Target, a YchJ-like middle NTF2-like domain-containing protein from Pseudoalteromonas: MCHCGLPQPFADCCGRFVSRAIDAPDAQSLMRSRYSAFCEQAIDYLCFTCSEKALEQNPREEVAEFAQAAHFVRLHIMDYEPGDALAYVEFKAFYIIADTLHCIHERSQFIQQHHQWKYDSGQLFEAADVKLRRNDPCPCLSGNKFKKCCMS

Starting nanobody: QVQLVESGGGLVQAGGSLRLSCAASGFTHFPIGDHWYRQAPGKEREWVAAILSITGKTHYADSVKGRFTISRDNAKNTVYLQMNSLKPEDTAVYYCNVKTMIGMFQREDYWGQGTQVTVSA

Structure prediction before any mutation:
């Protein structure tokens, strides 16, 4: 299963885009590939897939610090609004830092630059943090306890 | 709630030194970096230095390289700016800034109220 939640292995799914073998064909595929790039700490891909505005607002080193700190465990796509030049993807991305599960709930705007989809901006929604305990079910939904799964 | 309190500013002669401190309380769980900015009268706020939270890597504006040193004491949750070989051009209000990630590519900035540094000729 790919990091993004699709059933294919990463190499046959988001890995094709993260390796830059082919371009993501639409904004939803780009969003999934950017999530997978965070999981892989593929910082060059994250920078490559930003609009000029988004890249200016997100220095490479700070993106790398976050990707290193956050253990991403799940992506849920909530809505997709396709378009020719402008598209939106609304999602929840779940990550762990220490014993706290965090959720990013964002409706992201994607644009085309030079015939390539790029992340441009996003509207954030409130989401609650959840304190994880050792014996809780793992938030990755593996069926294991947190202590024997994403805690280690 | 995150609070940032700067201290250590003052009046100093050219060639002198000052050490600024920025103490954080109510700290968020995932800061990505600590920064110093400064703003001289009639000018835009400019970036001075940064120290990254995980790697500890430091970065400096060209105007202060070799003269200023940023450091962090994690036990005290405090960042420092050691300013040596001060010049009148360094006169400004110095602001502490902490950046945190709140989205996939969304940042939130926390700012202190500033501390005045005046360098006399």
């Amino acid at each position: 299963m790919c990091h993004c939640g699709l059933p294919q292995p990463f190499a046959d799914c988001c890995g094709r885009f993260v390796s830059r073998a082919i371009d993501a064909p639409d904004a939803q595929s780009l969003m999934r590939s950017r999530y997978s790039a965070f999981c892989e700490q593929a910082i060059d891909y994250l920078c490559f897939t930003c609009s000029e505005k988004a890249l200016e607002q997100n220095p490479r080193e700070e993106v790398a610090e976050f990707a290193q700190a956050a253990h991403f465990v799940r992506l849920h796509i909530m809505d997709y609004e396709p378009g020719d030049a402008l598209a939106y993807v609304e999602f929840k991305a779940f990550y762990i830092i220490a014993d706290t599960l965090h959720c990013i709930h964002e409706r992201s705007q994607f644009i085309q630059q030079h015939h390539q989809w790029k992340y441009d901006s996003g509207q954030l929604f409130e989401a609650a943090d959840v304190k994880l305990r050792r014996n809780d079910p793992c938030p990755c939904l593996s069926g294991n306890k947190f202590k024997k799964c994403c805690m280690s | 709630q995150v609070q940032l309190v700067e201290s250590g500013g003052g009046l100093v002669q050219a060639g002198g030194s000052l050490r600024l401190s920025c103490a954080a309380s109510g700290f968020t769980h995932f800061p990505i970096g600590d920064h110093w900015y400064r703003q001289a009268p009639g000018k835009e706020r400019e970036w001075v230095a940064a120290i990254l939270s995980i790697t500890g890597k430091t970065h400096y504006a060209d105007s202060v390289k070799g003269r200023f040193t940023i450091s962090r004491d994690n036990a005290k949750n405090t960042v420092y700016l050691q300013m040596n070989s001060l010049k009148p051009e360094d006169t400004a209000v110095y602001y502490c800034n902490v950046k945190t990630m709140i989205g996939m590519f969304q940042r939130e900035d926390y700012w202190g109220q500033g501390t005045q540094v005046t360098v006399s000729a």

The target site comprised a helical stretch from Glu61 to Ala69, the neighboring Asn58 loop, helical Phe38, and strands bearing Phe72, Phe91, Ile104, Glu106, Tyr119 and Leu124. Numbering was sequential along each chain and followed no antibody scheme. Structures and binding outcomes were all computed, and nothing was measured. Each mutant was compared with the template, the best design up to that point. The starting nanobody could not be placed reliably on the target.

The first mutant, phenylalanine 30 to methionine and isoleucine 32 to threonine in CDR1 with arginine 107 to lysine in CDR3, was inferior by the score. Neither it nor the template had a dependable pose, so contacts offered no explanation.

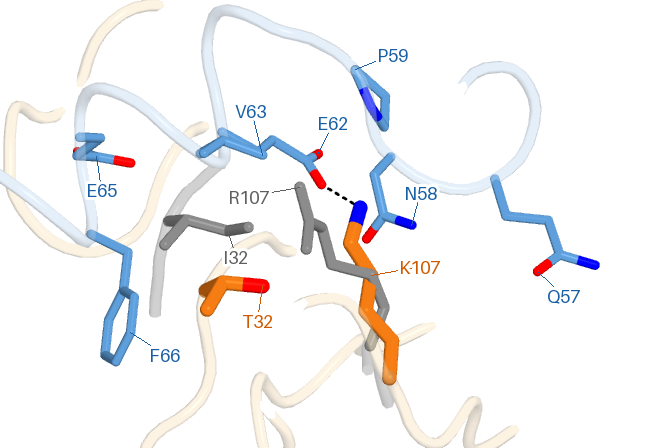
Arginine 107 to lysine and isoleucine 32 to threonine near target Asn58, Glu62 and Phe66, with old side chains gray, new ones orange and target residues blue. Each close-up shows one of several predicted models, with close polar atoms joined by dashes; some don't hold up in repeat predictions, and the text doesn't count them.

Histidine 35 to asparagine, in CDR1, was predicted to weaken binding. The smaller polar side chain left the placement unresolved.

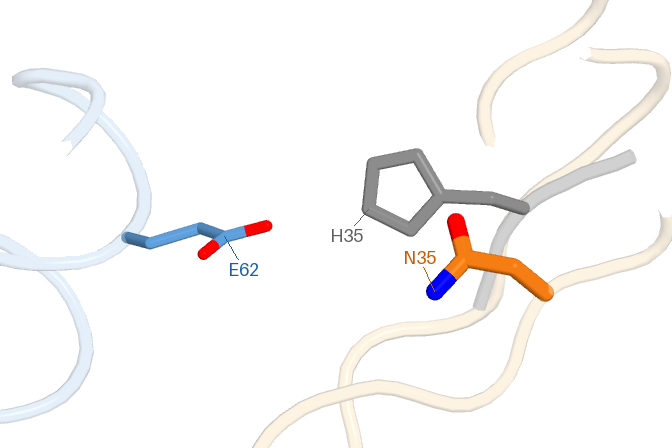
Histidine 35 to asparagine beside target Glu62.

Leucine 52 to glutamine in CDR2, with glycine 103 and glutamine 106 both to arginine in CDR3, gave a predicted loss. The added polarity and positive charge produced no credible interface.

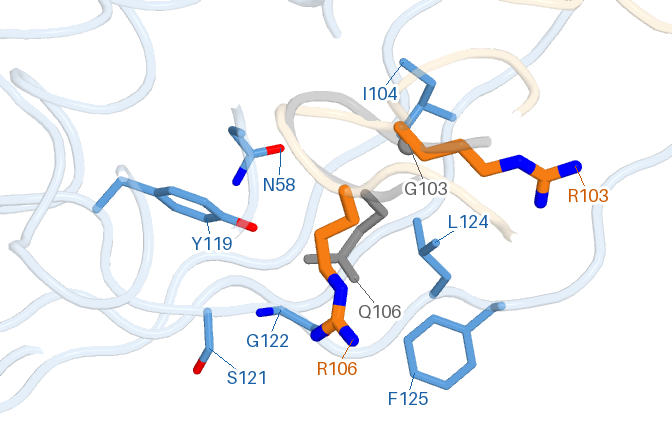
Glycine 103 and glutamine 106 to arginine near target Ile104, Tyr119 and Leu124.

Phenylalanine 30 to valine, isoleucine 32 to leucine and glycine 103 to asparagine were together expected to hurt. The pose again remained uncertain, and the starting design was retained.

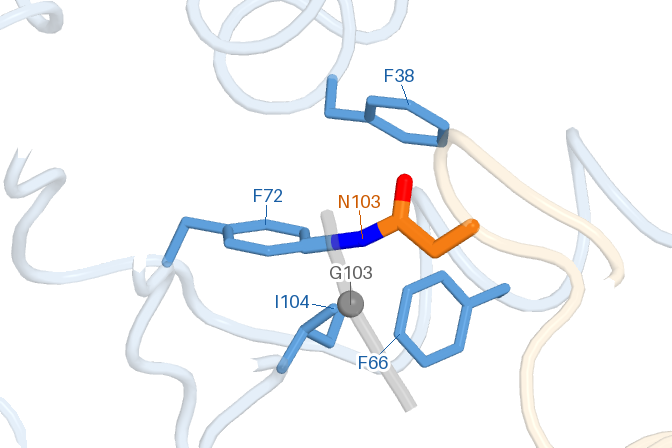
Glycine 103 to asparagine near target Phe38, Phe66 and Phe72, with the old binder laid onto the new pose.

Threonine 55 to serine, in CDR2, was predicted to strengthen binding greatly and became the template. A defined pose emerged, with Ser55 hydrogen bonding to target Glu65 through both backbone and side chain. Serine kept the hydroxyl but lacked threonine's methyl branch, which plausibly let the loop settle around the carboxylate.

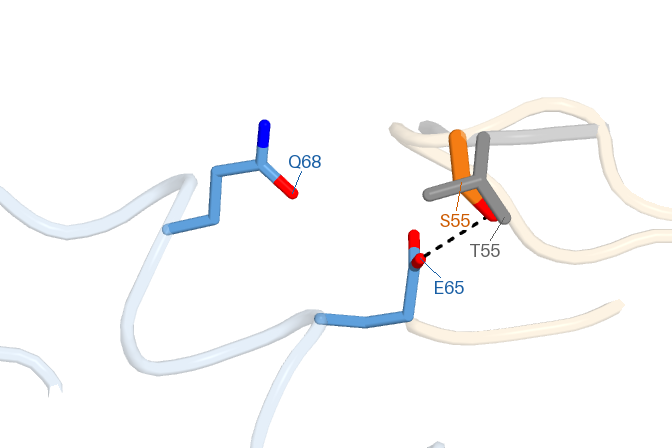
Threonine 55 to serine beside target Glu65 and Gln68.

Leucine 52 to threonine, serine 55 to aspartate and arginine 107 to proline brought a large predicted loss. The pose was no longer reliable. In the template, Leu52 lay against target Glu61 and Glu65, and Arg107 formed a salt bridge with target Glu62. Aspartate might have been repelled by Glu65, and proline could not supply the bridge, but these effects were not separated.

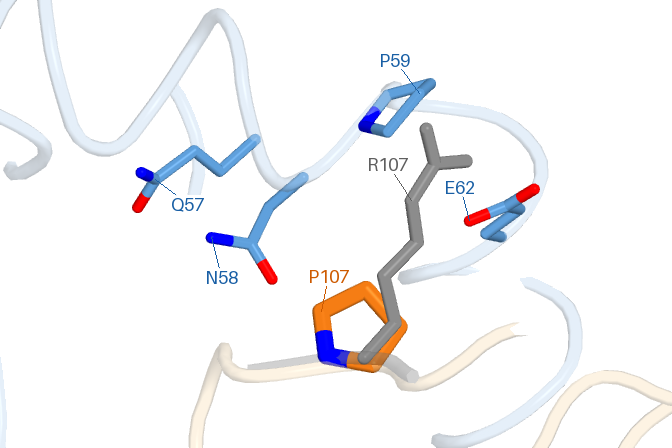
Arginine 107 to proline near target Gln57, Asn58, Pro59 and Glu62.

The mutant combining phenylalanine 30 to tyrosine, glycine 103 to leucine and phenylalanine 105 to valine was far inferior by the score. Its placement was uncertain. Template Phe30 had rested on target Ala69 and Ile97, while Phe105 in CDR3 contacted target Cys50, Ala54, Asn58, Val63 and Tyr119. Valine could have underfilled that largely nonpolar hollow, and leucine could have crowded the surface that Gly103 only grazed.

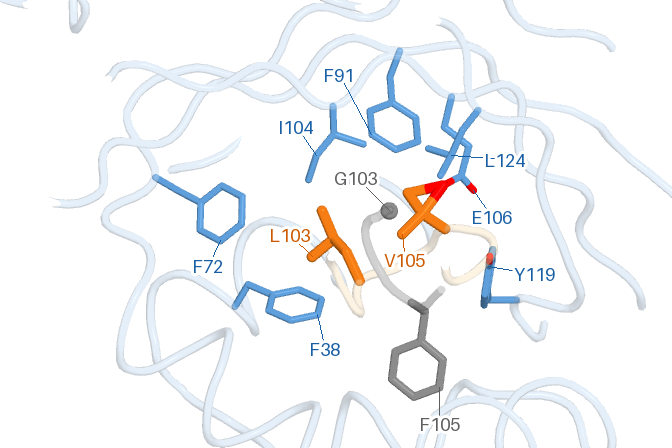
Phenylalanine 105 to valine and glycine 103 to leucine near target Phe38, Ile104, Tyr119 and Leu124.

Isoleucine 54 to valine, serine 55 to proline and arginine 107 to histidine were expected to hurt severely. No dependable pose survived. Ile54 in CDR2 had contacted target Glu65, Gln68 and Ala69. Proline lacked both the hydroxyl and the backbone NH of serine, and the shorter, mostly neutral histidine was a poor partner for target Glu62, so either might have contributed.

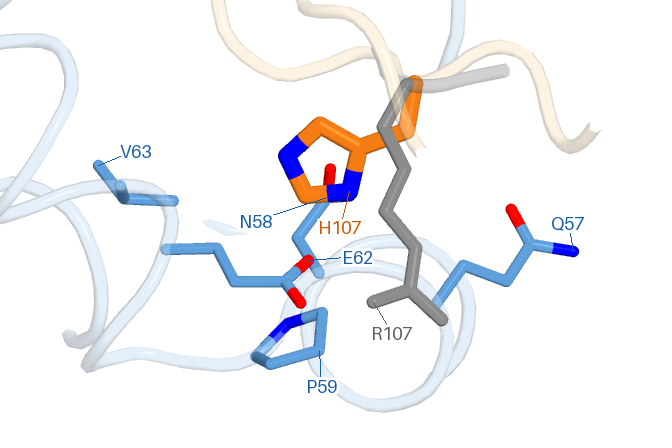
Arginine 107 to histidine near target Gln57, Asn58 and Glu62.

Histidine 29 to lysine in CDR1, with methionine 101 to glutamine and isoleucine 102 to valine in CDR3, yielded a predicted gain, and all three were carried forward. Lys29 brushed target Ala127 and Asp129, where histidine had made no lasting contact. Positions 101 and 102 kept their respective target partners, Phe66 and Leu124. Binder Met104 and Phe105 newly reached target Ala93 and Phe38, while Arg107 traded contacts with target Gln57 and Pro59 for a hydrogen bond to Asn58. CDR3 may have seated more snugly, although no single replacement could be credited.

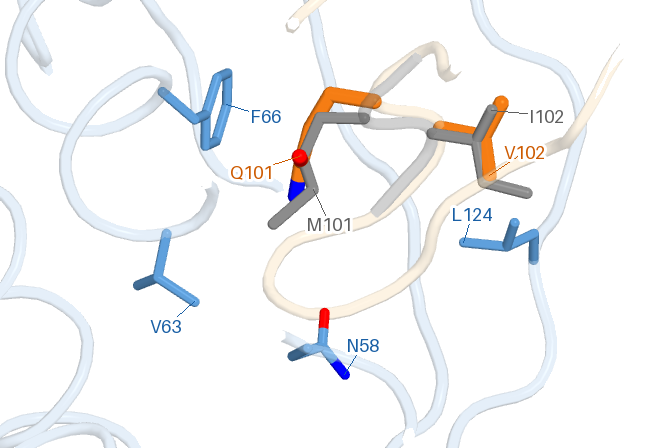
Methionine 101 to glutamine and isoleucine 102 to valine near target Phe66 and Leu124.

Phenylalanine 30 to tryptophan, glutamine 101 to isoleucine and phenylalanine 105 to leucine were predicted to weaken binding. Trp30 kept target Ile97 but lost Ala69, and Ile101 still met Phe66. Leu105 retained the backbone hydrogen bond to target Asn58 but gave up Phe38, Leu46, Cys50 and Ala54, suggesting that it filled the hollow less well than a ring.

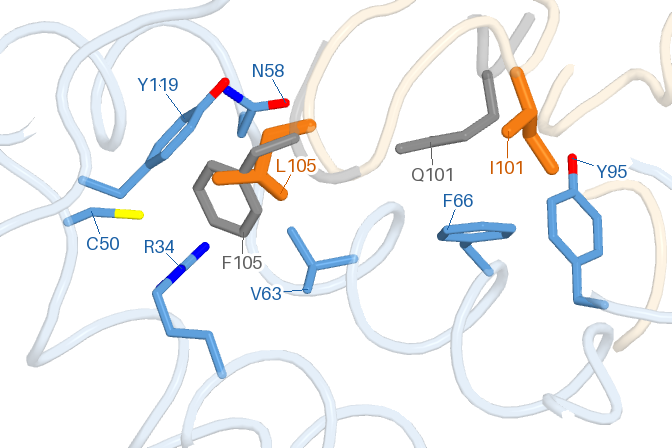
Phenylalanine 105 to leucine and glutamine 101 to isoleucine near target Cys50, Asn58, Phe66 and Tyr119.

Glycine 103 to asparagine, on its own, caused a large predicted loss. Glycine had lain in light contact with target Phe66, Ile104, Glu106 and Leu124, and the mutant could not be positioned reliably. The loop probably had no room for a side chain there, or needed a backbone conformation easiest for glycine.

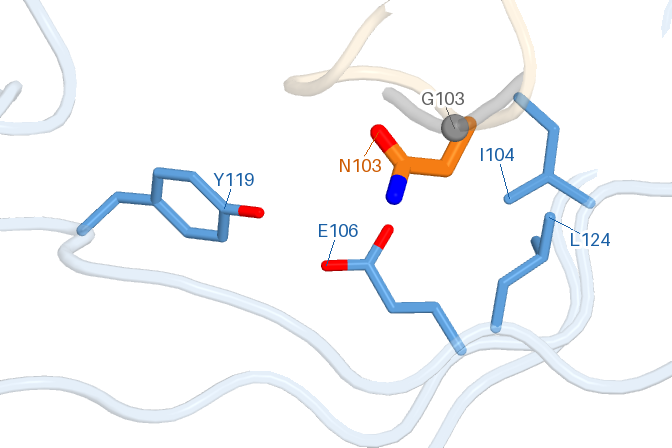
Glycine 103 to asparagine near target Ile104, Glu106, Tyr119 and Leu124.

Isoleucine 32 to arginine, phenylalanine 105 to valine and glutamine 106 to tyrosine made a mutant far inferior by the score. Ile32 had packed against target Glu62, but Arg32 found no stable partner despite its complementary charge. Val105 kept only target Asn58 and Tyr119. Tyr106 lay on target Tyr119, Gly122 and Leu124 but forfeited glutamine's hydrogen bonds to target Glu106 and the Gly122 backbone. Lost packing and lost polar contacts may both have mattered.

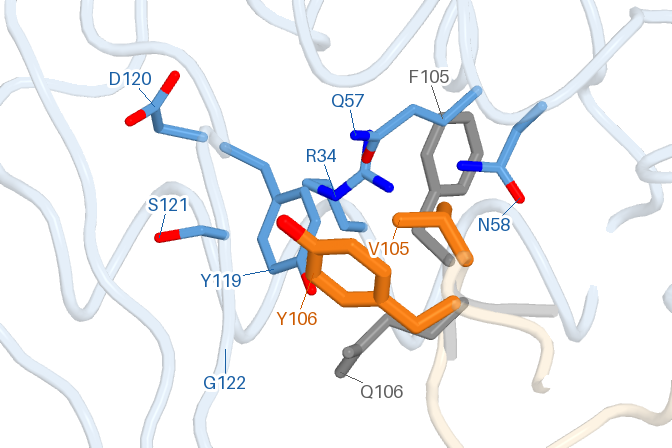
Phenylalanine 105 to valine and glutamine 106 to tyrosine near target Asn58, Tyr119 and Gly122.

Phenylalanine 30 to proline was expected to hurt. Pro30 kept target Ile97 and exchanged Ala69 for His102. Binder Ile54, Phe105 and Gln106 also lost contacts, suggesting that the small, rigid residue shifted the interface beyond CDR1.

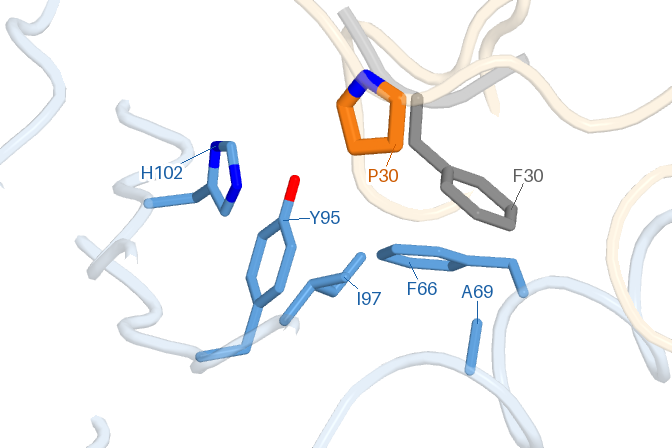
Phenylalanine 30 to proline near target Ala69, Ile97 and His102.

A large predicted loss followed glutamine 101 to arginine, valine 102 to isoleucine and arginine 107 to proline. Arg101 added a hydrogen bond to target Asn58, and Ile102 still touched Leu124. Pro107 merely rested on Asn58, losing both the hydrogen bond there and the salt bridge to Glu62. That loss was a plausible cause, and a new bridge from binder Lys99 to Glu62 did not rescue the mutant.

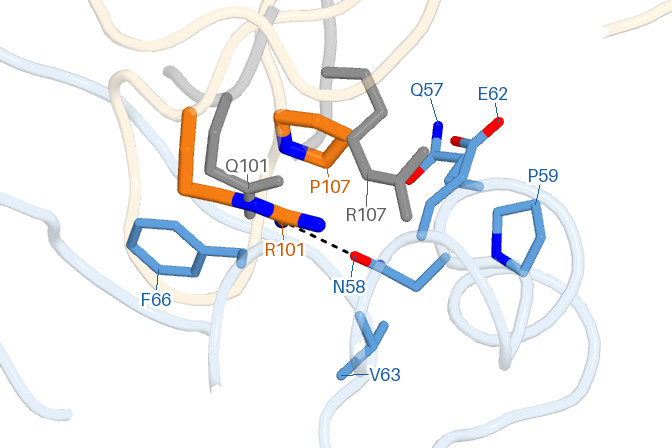
Arginine 107 to proline and glutamine 101 to arginine near target Asn58, Glu62 and Phe66.

Leucine 52 and isoleucine 54, both to phenylalanine, were predicted to strengthen binding and entered the template. Phe52 added target Glu62 to the existing contacts with Glu61 and Glu65. Phe54 preserved the packing on Gln68 and Ala69 and the backbone hydrogen bond to Glu65. Broad rings probably covered the helix, including the aliphatic parts of its glutamates, more fully. Binder Arg107 regained its bond to the target Gln57 backbone, although binder His35 and Gln106 lost theirs to target Glu62 and Glu106, respectively.

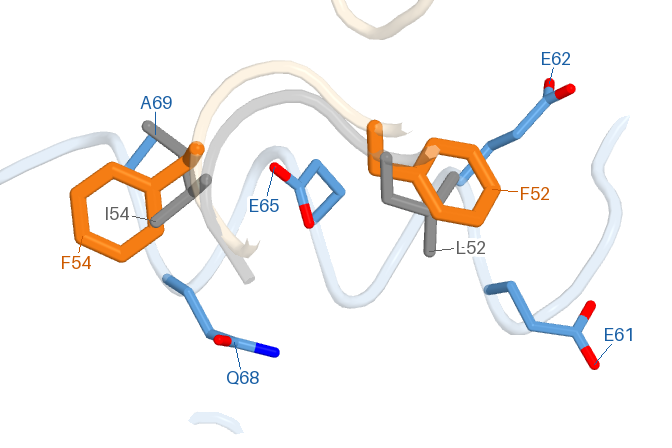
Isoleucine 54 and leucine 52 to phenylalanine along target Glu61, Glu62, Glu65, Gln68 and Ala69.

Phenylalanine 30 to serine, phenylalanine 52 to valine and phenylalanine 105 to histidine left predicted binding about the same and were not adopted. Ser30 lost target Ala69 but hydrogen bonded to His102, and Val52 moved from the glutamates to Gln68 and Ala69. His105 kept a ring against target Phe38, Val63 and Tyr119 and hydrogen bonded to Arg34 and Asn58. New polar contacts may have offset the reduced packing.

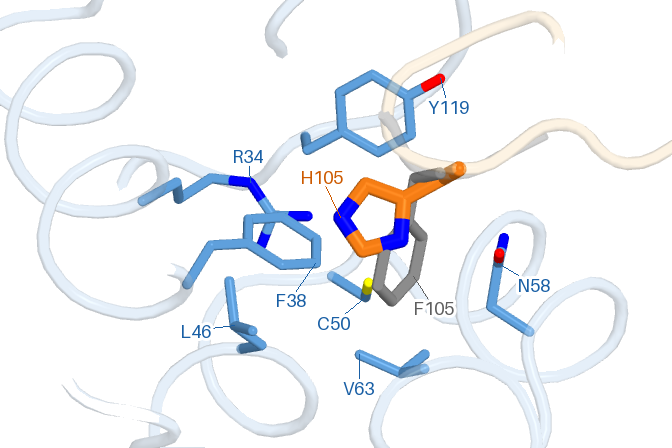
Phenylalanine 105 to histidine near target Arg34, Phe38, Asn58 and Tyr119.

Glycine 103 to isoleucine was expected to hurt greatly. The pose became uncertain, as it had with asparagine. A nonpolar side chain thus fared badly too, despite the nearby target Phe66, Ile104 and Leu124, which pointed to size or backbone geometry rather than polarity.

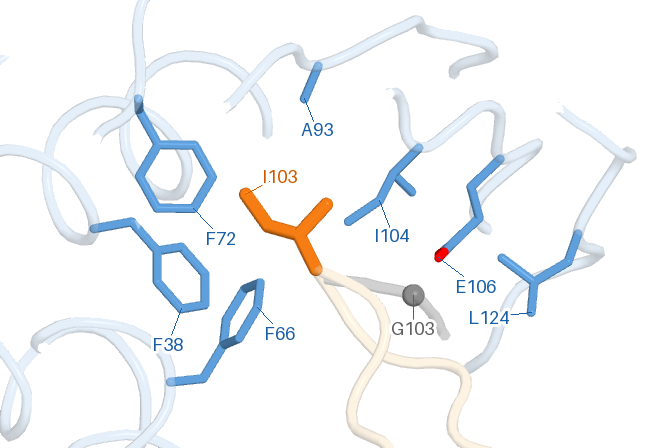
Glycine 103 to isoleucine near target Phe66, Ile104, Glu106 and Leu124.

Phenylalanine 52 to serine with glycine 103 to phenylalanine was far inferior by the score. No trustworthy placement remained. Serine removed the ring covering the target glutamates, but the single replacements at 103 suggested that losing glycine could have sufficed.

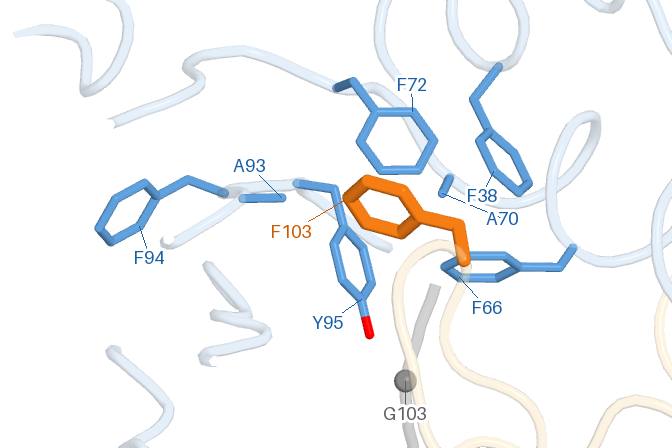
Glycine 103 to phenylalanine near target Phe38, Phe66 and Phe72, with the mutant laid onto the earlier design's pose.

The best design carried Lys29, Phe52, Phe54, Ser55, Gln101 and Val102, had a confidently modelled interface, and was far superior to the start by the score.

Final nanobody: QVQLVESGGGLVQAGGSLRLSCAASGFTKFPIGDHWYRQAPGKEREWVAAIFSFSGKTHYADSVKGRFTISRDNAKNTVYLQMNSLKPEDTAVYYCNVKTQVGMFQREDYWGQGTQVTVSA

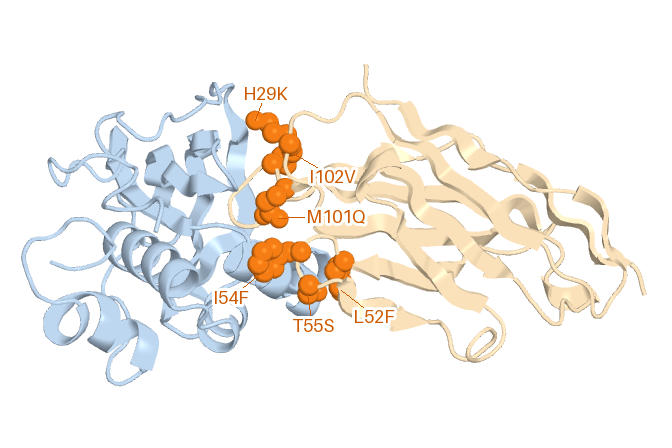
The whole final complex, with the target pale blue, the binder pale orange and side chains that differ from the start as orange spheres.

Overall, the predictions favored a binder that held the target's acidic helix with CDR2 and reached the adjoining nonpolar surface with CDR3. On the binder, they favored serine at 55 to hydrogen bond with target Glu65, rings at 52 and 54 along the helix, and arginine at 107 to engage target Glu62 and Asn58. Binder Phe30 and Ile32 supplied further packing. Glycine was strongly preferred at 103, followed by Met104 against target Phe38, Phe72 and Phe91, a ring at 105 beside target Val63 and Tyr119, and Gln106 bonding to the target Gly122 backbone.

The clearest things to avoid were a side chain at 103, threonine at 55 and proline at 30. Aspartate or proline at 55, aliphatic residues at 105 and replacements of Arg107 were also disfavored, although these were tested only in combination.